The binder covers a surface made mostly of loops on a glyoxalase/bleomycin resistance protein/dioxygenase from Actinomycetes. Prolines and other nonpolar side chains lie there among charged residues, alongside short pieces of helix and strand.

Target sequence: MAVPTLGGVHHLKFPVSDLPAAIDWFGAALRATRVESLDHHDLDGRLFGVILSVPGLDMPVELRRNPEMAQAMAGYDPVTFSVADEAALRDWIAHLDSVGIEHSPLLKGFAGHLITLSTPDGVVIRLYTALPEDPATIDMNPEHTDLGTIGH

The binder is a helical miniprotein of 94 residues.

Starting sequence: GAAEEAAADEQFRRFARKFLKGGEQIDEGIIFLRYLVEYAMRTRDPRKRRRIRRMIAILIEEMAPWLPPEAVRQMQQALAEGDLDRLLALVKRL

Folding the sequences together gives this model.
């Protein structure tokens, strides 16, 4: 008897209150590009959603205009994207600084480092380092973690 | 020396307990356990392998309350026998 399995993440979706502002934010912050041929229009021809291609992600990101849901999701922390190591994370910090996108300080997690970003609607996205090749490089002192600062 | 190893073991045990958060992060613990086993299989340094095997033992002990007892016993047996291929297969089934 076969157990059903999933094939991966088809796409990610974020409700947004201001679609043009969100497109600009994802473009600047994550270097996303809009795939205009996949724009979503309603029956009146109004743009209500877009599909973004994000470098390094193997699935697209969809933004849909839905101000009520965007407000309801403010502060929610739904997704963590992986980066290779601390050097890569510092490259991300330099990028975000260069384009004026706010981010948390570099934080120490249990087995790596991370930063957090907030979208214009206040949804939290984390960038977190992958596990290193050698566990000896992990700082395993529980007193050094910043988890209390960033929550669970 | 032996005193330094015991201190490192105790530090790792405290790290593991905080990381698992009373079982709330058992799935993250499983991911970390697999990572340690895979490292033990690929490292060529006997001192690093011995250290990592001690860490694996400790992590299994700390995870045990939230895992099937049969799986825990099998993993501990595989680790004691040095059968890391079997240990990895057992961890992947968690």
């Amino acid at each position: 008897m076969a157990v059903p399995t999933l094939g991966g993440v088809h796409h990610l979706k974020f409700p947004v209150s201001d679609l043009p502002a969100a497109i600009d934010w994802f473009g600047a912050a994550l270097r996303a590009t809009r795939v205009e041929s996949l724009d979503h229009h309603d029956l009146d021809g109004r743009l209500f959603g877009v599909i973004l291609s994000v470098p390094g992600l193997d699935m697209p990101v969809e933004l849909r205009r839905n101000p009520e849901m965007a407000q309801a999701m403010a502060g929610y922390d739904p997704v963590t994207f992986s980066v290779a190591d601390e050097a890569a994370l510092r490259d991300w910090i330099a990028h975000l600084d260069s384009v004026g996108i706010e981010h948390s300080p570099l934080l120490k997690g249990f087995a790596g480092h991370l930063i957090t970003l907030s979208t214009p609607d206040g949804v939290v996205i984390r960038l977190y380092t992958a596990l290193p090749e050698d566990p000896a490089t992990i700082d395993m002192n529980p007193e050094h973690t910043d988890l209390g600062t960033i929550g669970h | 020396g032996a005193a330094e190893e015991a201190a490192a073991d105790e530090q790792f045990r405290r790290f593991a307990r905080k990381f698992l958060k009373g079982g709330e992060q058992i799935d993250e613990g499983i991911i970390f356990l697999r990572y340690l086993v895979e490292y033990a299989m690929r490292t060529r340094d006997p001192r690093k392998r011995r250290r990592i095997r001690r860490m694996i033992a400790i992590l299994i002990e700390e995870m045990a309350p939230w895992l099937p007892p049969e799986a825990v016993r099998q993993m501990q047996q595989a680790l004691a026998e040095g059968d890391l291929d079997r240990l990895l297969a057992l961890v992947k089934r968690l």

All structures and effects on binding described here come from computer predictions of the complex, not from measurements. Each trial is compared with the reference, the best design so far, which at first is the starting sequence. Every substitution is in the binder, and every residue numbered above 100 belongs to the target.

## Trial 1: Y39K

Y39, on the binder's second helix, rests against E133, D134 and P135 of the target. What happens with lysine in its place?

Result: The variant is predicted to bind far worse, and no reliable placement on the target emerges. Although lysine could complement the two acidic residues, a flat ring against P135 probably matters more.

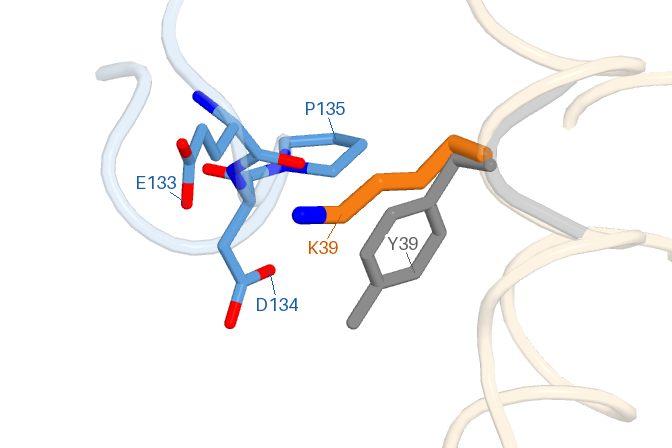
Y39K overlaid on the reference pose near E133, D134 and P135, with the old side chain gray, the new one orange and target residues blue. Each close-up shows one of several predicted models, with close polar atoms joined by dashes; the description keeps to bonds found in a majority of the models.

## Trial 2: L36W

L36, also on helix 2, touches the target's P135. How does tryptophan fare here?

Result: Predicted binding is far worse, and the binder's position becomes uncertain. The space beside P135 may suit a leucine but be too tight for a rigid double ring.

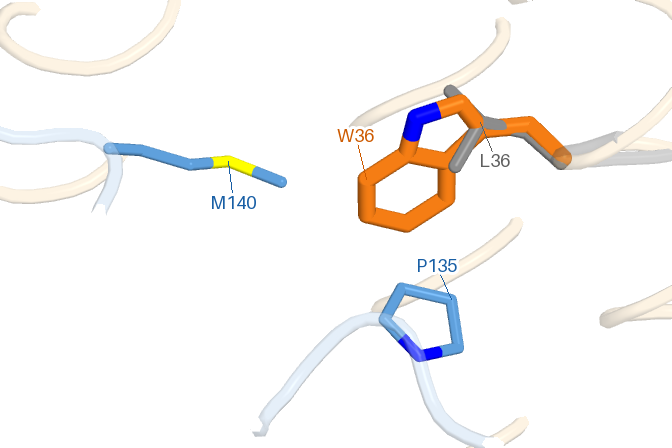
L36W overlaid on the reference pose, with target residues P135 and M140.

## Trial 3: Y35M

Y35 on helix 2 lies against L131, P132, P135 and I138 and hydrogen-bonds to the backbone of P132. What does a change to methionine do?

Result: This design is predicted to bind far worse, with no dependable model of the complex. Methionine remains hydrophobic but has neither the broad ring nor the hydroxyl, which together probably hold this target loop.

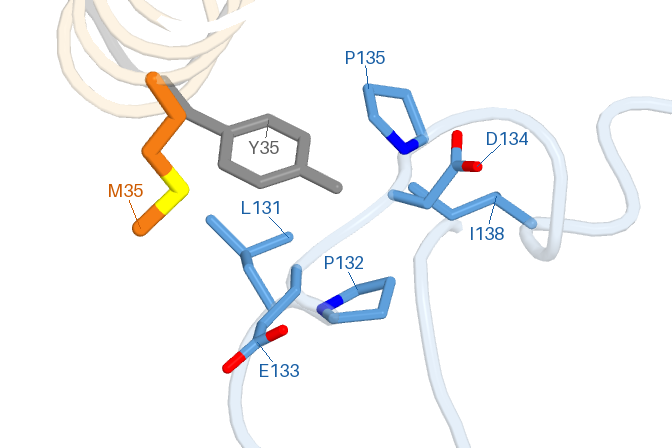
Y35M overlaid on the reference pose, with target residues L131 through P135 and I138.

## Trial 4: F19I

F19 on helix 1 contacts the target's F110. How does isoleucine compare?

Result: The variant is predicted to bind better, and it becomes the reference. I19 keeps F110 and adds K108, G109 and T145. Along the same helix, Q11 reaches P142, R14 forms a salt bridge with E143 and F15 meets T145, while F32 on helix 2 loses L131. The smaller side chain may let helix 1 settle closer to the target.

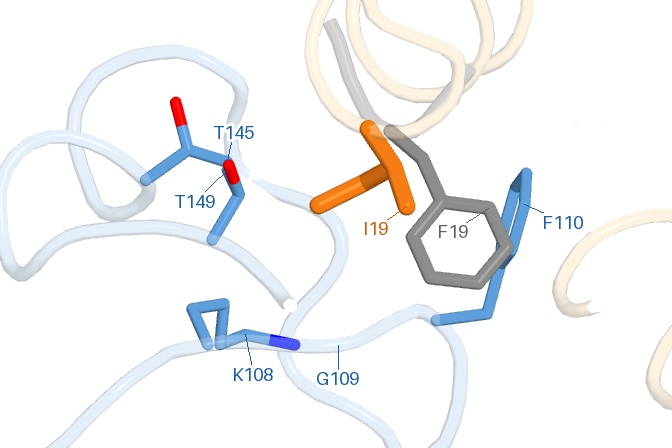
F19I with the earlier binder overlaid on the new pose, near target residues K108, G109, F110 and T145.

## Trial 5: F15M/K21R

F15 on helix 1 sits among K108, F110, M140, P142 and T145, whereas K21, in the following loop, has no consistent partner. What do methionine and arginine do in these places?

Result: Together they are predicted to bind worse. M15 retains F110, M140 and P142 but gives up K108 and T145, and R21 only grazes L147. I19 also loses K108, though Q11 gains M140 and N141. The missing ring is a plausible cause, but neither substitution is tested alone.

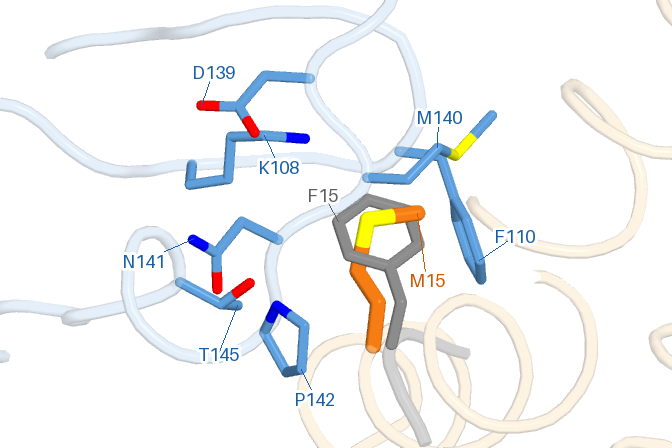
F15M among target residues including K108, F110, M140, P142 and T145.

## Trial 6: F15N/R42Y

F15 spans the target segments carrying F110 and M140, and R42 on helix 2 hydrogen-bonds to the backbone of E133. What follows when they become asparagine and tyrosine?

Result: The pair is predicted to bind far worse and cannot be placed with confidence. Asparagine may cover the nonpolar patch poorly, and tyrosine may miss arginine's backbone bond. Either or both could be responsible.

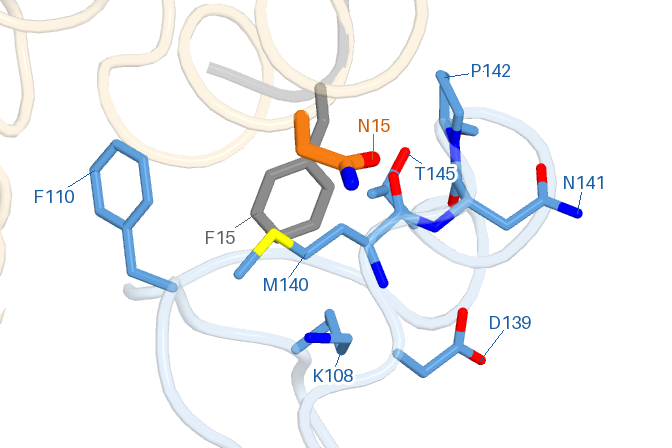
F15N overlaid on the reference pose, near target residues K108, F110, M140 and P142.

## Trial 7: F15D/Y39V

F15 has F110, M140 and P142 among its neighbours. In the current reference, Y39 touches D134 and P135 and hydrogen-bonds to D134. How do aspartate and valine serve instead?

Result: Far worse binding is predicted, and the arrangement of the complex is unresolved. Burying a charge among nonpolar residues is usually costly, and valine may be too short to cover P135. The two effects cannot be separated here.

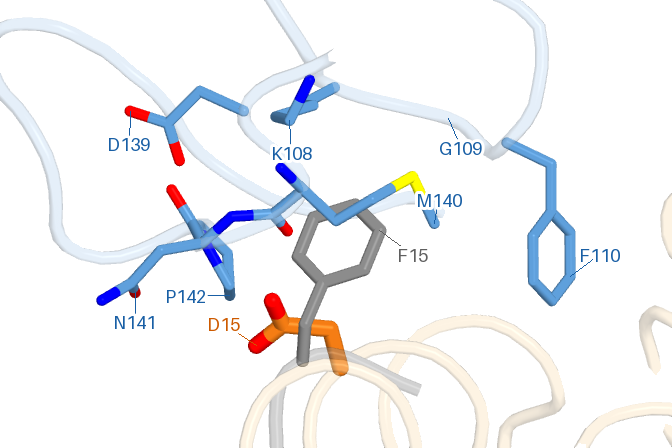
F15D with target residues including K108, G109, F110, M140 and P142.

## Trial 8: F15Y

The ring of F15 contacts K108 and T145 as well as F110, M140 and P142. What is the effect of adding a hydroxyl to make tyrosine?

Result: With tyrosine the design is predicted to bind better, so F15Y joins F19I in the reference. Y15 still lies against F110, M140, P142 and T145, and it hydrogen-bonds to K108 and to the backbone of G109 and F110. K18 loses its bond to the P142 backbone. The gain likely comes from satisfying polar groups at the edge of the patch while preserving the ring's fit.

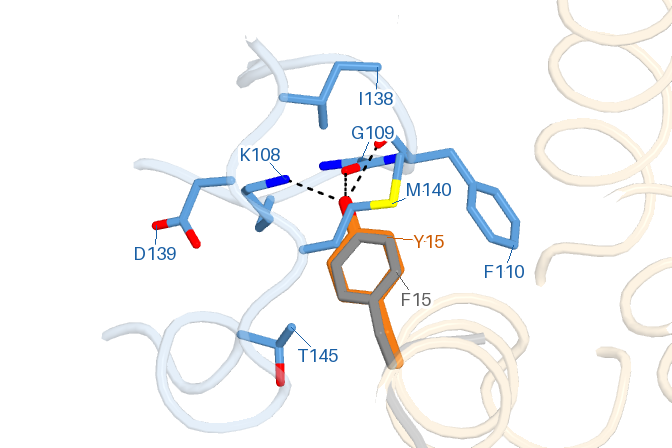
F15Y with target residues including K108, G109, F110, M140 and T145.

## Trial 9: Y39F/I52Y

Y39 now rests on D134 and P135 without a hydrogen bond, and I52 on helix 3 also touches P135. What if they become phenylalanine and tyrosine?

Result: Predicted binding is about the same, and the reference stays. F39 keeps both neighbours, Y52 keeps P135 and bonds to the backbone of A136, and L36 regains P135. The added hydrogen bond brings no evident benefit, perhaps because it merely replaces one to water.

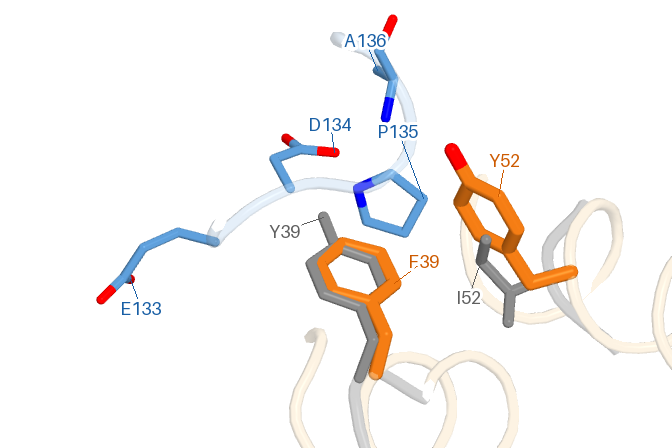
Y39F/I52Y beside target residues E133, D134, P135 and A136.

## Trial 10: Y15L

Y15 combines hydrogen bonds to the K108 to F110 loop with packing against F110, M140, P142 and T145. How does leucine perform in this position?

Result: Leucine is predicted to bind worse. L15 touches only M140 and P142, and I19 loses K108 and T145. Contacts appear from Q11 to M140, F12 to F110 and K18 to the P142 backbone, but they apparently cannot make up for the ring and its hydroxyl.

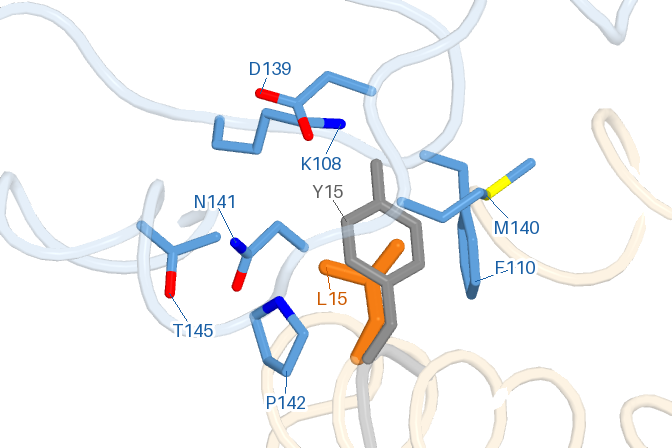
Y15L among target residues including K108, F110, M140, P142 and T145.

## Trial 11: Y39F

Y39 lies against D134 and P135. What does phenylalanine do here when I52 is left alone?

Result: There is essentially no change in predicted binding, and the reference keeps Y39. F39 contacts E133, D134 and P135, and L36 again meets P135. The hydroxyl looks dispensable, so the outcome with lysine more likely reflects the lost ring or the added charge. Comparison with trial 9 suggests that I52Y is roughly neutral too.

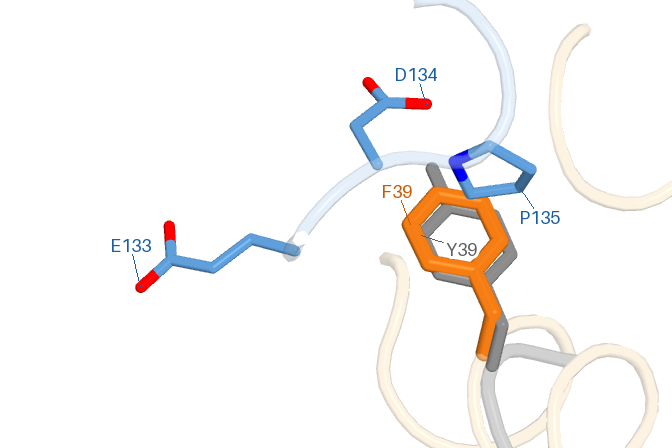
Y39F beside target residues E133, D134 and P135.

## Trial 12: G29F/M55L

G29 on helix 2 only brushes F110, while M55 on helix 3 contacts M140. What comes of placing phenylalanine and leucine at these positions?

Result: The combination is predicted to bind far worse. F29 lies against F110 and F32 reaches L131, but L55 has no lasting target contact. Helix 1 loses the salt bridge from R14 to E143, along with contacts from K18 to T145 and I19 to K108. The new ring may wedge the interface apart, the shorter leucine may leave M140 uncovered, or both.

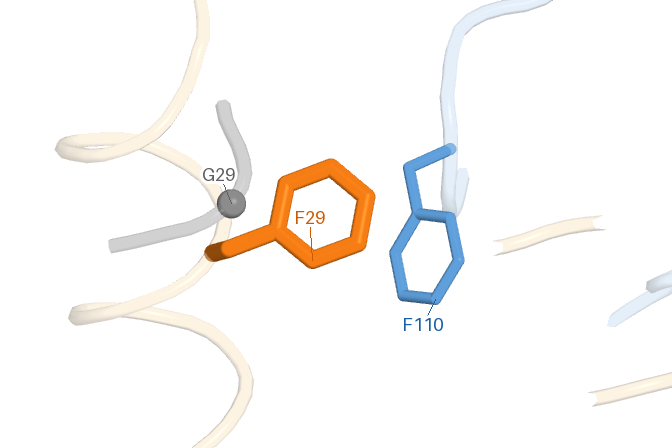
G29F next to target residue F110.

## Trial 13: I19N/F32V

I19 touches K108, G109, F110 and T145, and F32 on helix 2 touches F110, A111 and I138. How does the design respond to asparagine and valine?

Result: It is predicted to bind better, and both substitutions enter the reference. N19 stays against G109, F110 and T145 and hydrogen-bonds to T145 and the F110 backbone. V32 keeps F110 and A111 but loses I138. K18 recovers its bond to the P142 backbone, K21 meets L147 and bonds to the I150 backbone, and Y15 loses T145. A compact amide bridging two target loops may explain the gain, though the smaller residue at 32 could also contribute.

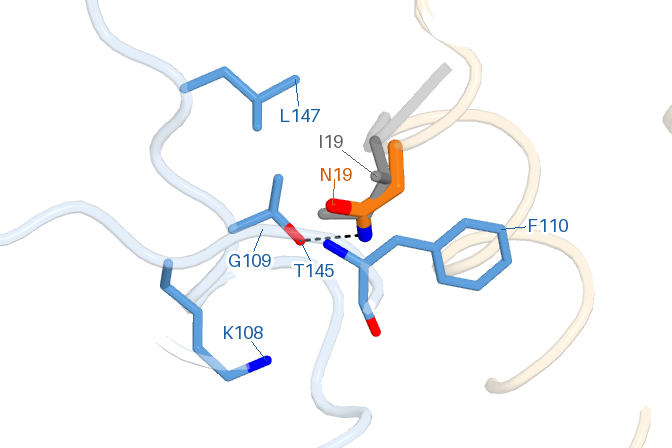
I19N with target residues K108, G109, F110, T145 and L147.

## Trial 14: I31H

I31 on helix 2 makes only glancing contact with L131. What does histidine change?

Result: The variant is predicted to bind worse. H31 sits more fully against L131, but A16 loses F110, K21 loses its bond to I150, and E28 loses its salt bridge with R126. The polar ring may nudge the binder out of position, so that one local contact costs several elsewhere.

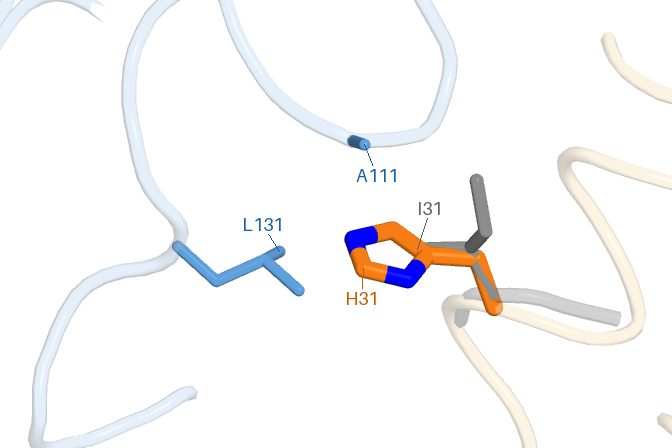
I31H near target residues A111 and L131.

## Trial 15: E28W/M55V

E28 on helix 2 lies against F110 and Y128, hydrogen-bonds to Y128 and forms a salt bridge with R126. M55 touches M140. What happens with tryptophan and valine in their places?

Result: Binding is predicted to be far worse, and no trustworthy pose is found. Tryptophan cannot pair with the charge of R126, and valine probably falls short of M140. Both trials that shorten M55 fare badly, but each includes another substitution, so its own role remains uncertain.

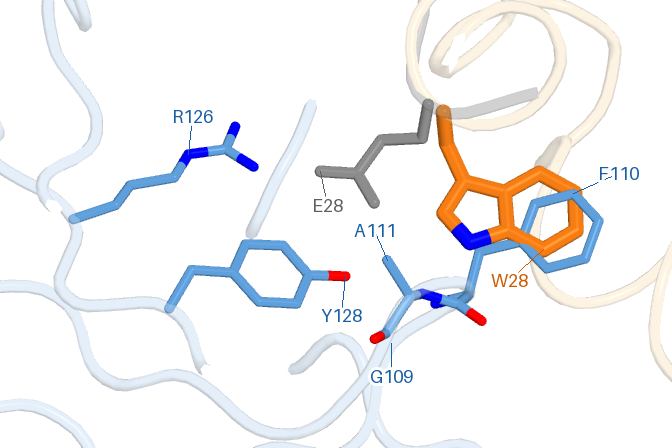
E28W overlaid on the reference pose, near target residues F110, A111, R126 and Y128.

## Trial 16: K18T

K18 on helix 1 runs alongside P142 and T145 and hydrogen-bonds to the P142 backbone. How does threonine compare?

Result: Threonine is predicted to bind far worse. T18 keeps only T145. Q11 and R14 also lose P142, and Y15 loses its bond to G109. New contacts from Q11 to M140, Y15 to I138 and E28 to the F110 backbone suggest a shifted binder. Threonine is probably too short to reach P142, and its branched side chain is less suited to a helix.

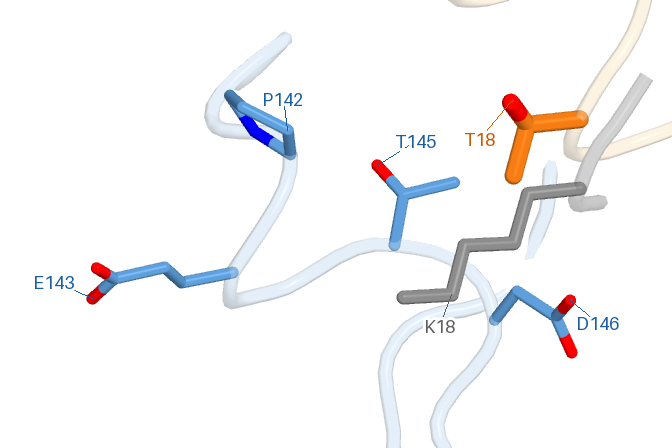
K18T with target residues P142, E143, T145 and D146.

## Trial 17: K18Q

K18 contacts T145 and P142, including the proline's backbone. What does glutamine do in its place?

Result: This variant is predicted to bind worse, though by less than the threonine version. Q18 touches P142 and hydrogen-bonds to T145, but the backbone bond is gone and N19 no longer packs against T145. Glutamine's length probably preserves part of lysine's role, without its full reach or positive charge.

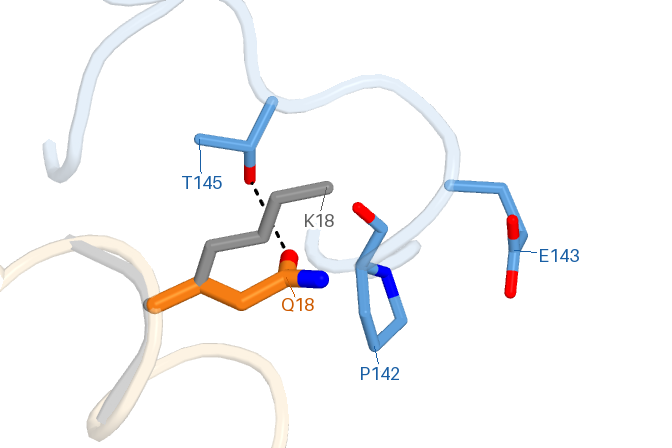
K18Q with target residues P142, E143 and T145.

## The final design

The best design is the reference from trial 13, which carries F15Y/F19N/F32V relative to the start. It is predicted to bind far better than the starting design, and its interface is modelled with confidence.

Final sequence: GAAEEAAADEQFRRYARKNLKGGEQIDEGIIVLRYLVEYAMRTRDPRKRRRIRRMIAILIEEMAPWLPPEAVRQMQQALAEGDLDRLLALVKRL

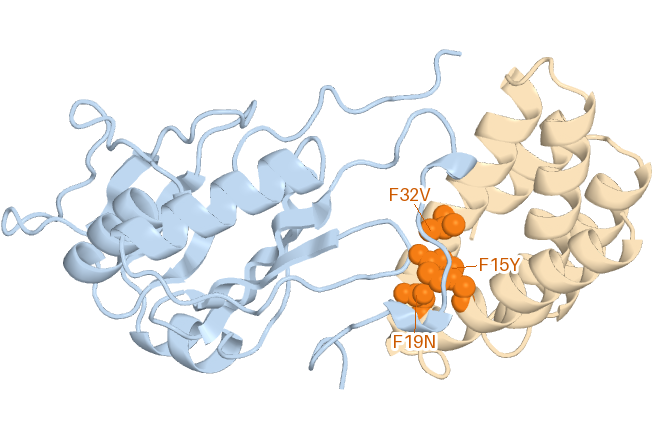
The whole final complex, with the target pale blue, the binder pale orange and the side chains of F15Y/F19N/F32V as orange spheres.

## What this target wants

Around the target's F110, M140 and P142, the predictions favor nonpolar packing combined with hydrogen bonds to loop backbone. Tyrosine supplies both at binder position 15. Position 18 does best with a long lysine, and position 19 with something smaller than phenylalanine, the best combination tried being N19 with V32.

Around the target's P135, they favor tyrosine at 35, leucine over tryptophan at 36, and an aromatic ring at 39, with or without a hydroxyl. Position 52 appears tolerant. The final model also pairs R14 with E143, E28 with R126, K48 with D134 and M55 with M140, although none of these binder residues is tested alone.

The predictions argue against removing the rings at 15, 35 or 39, shortening K18, or placing histidine at 31. Less certainly, they discourage bulky rings at 28 or 29 and shorter side chains at 55. An added contact is best judged by what happens across the whole interface.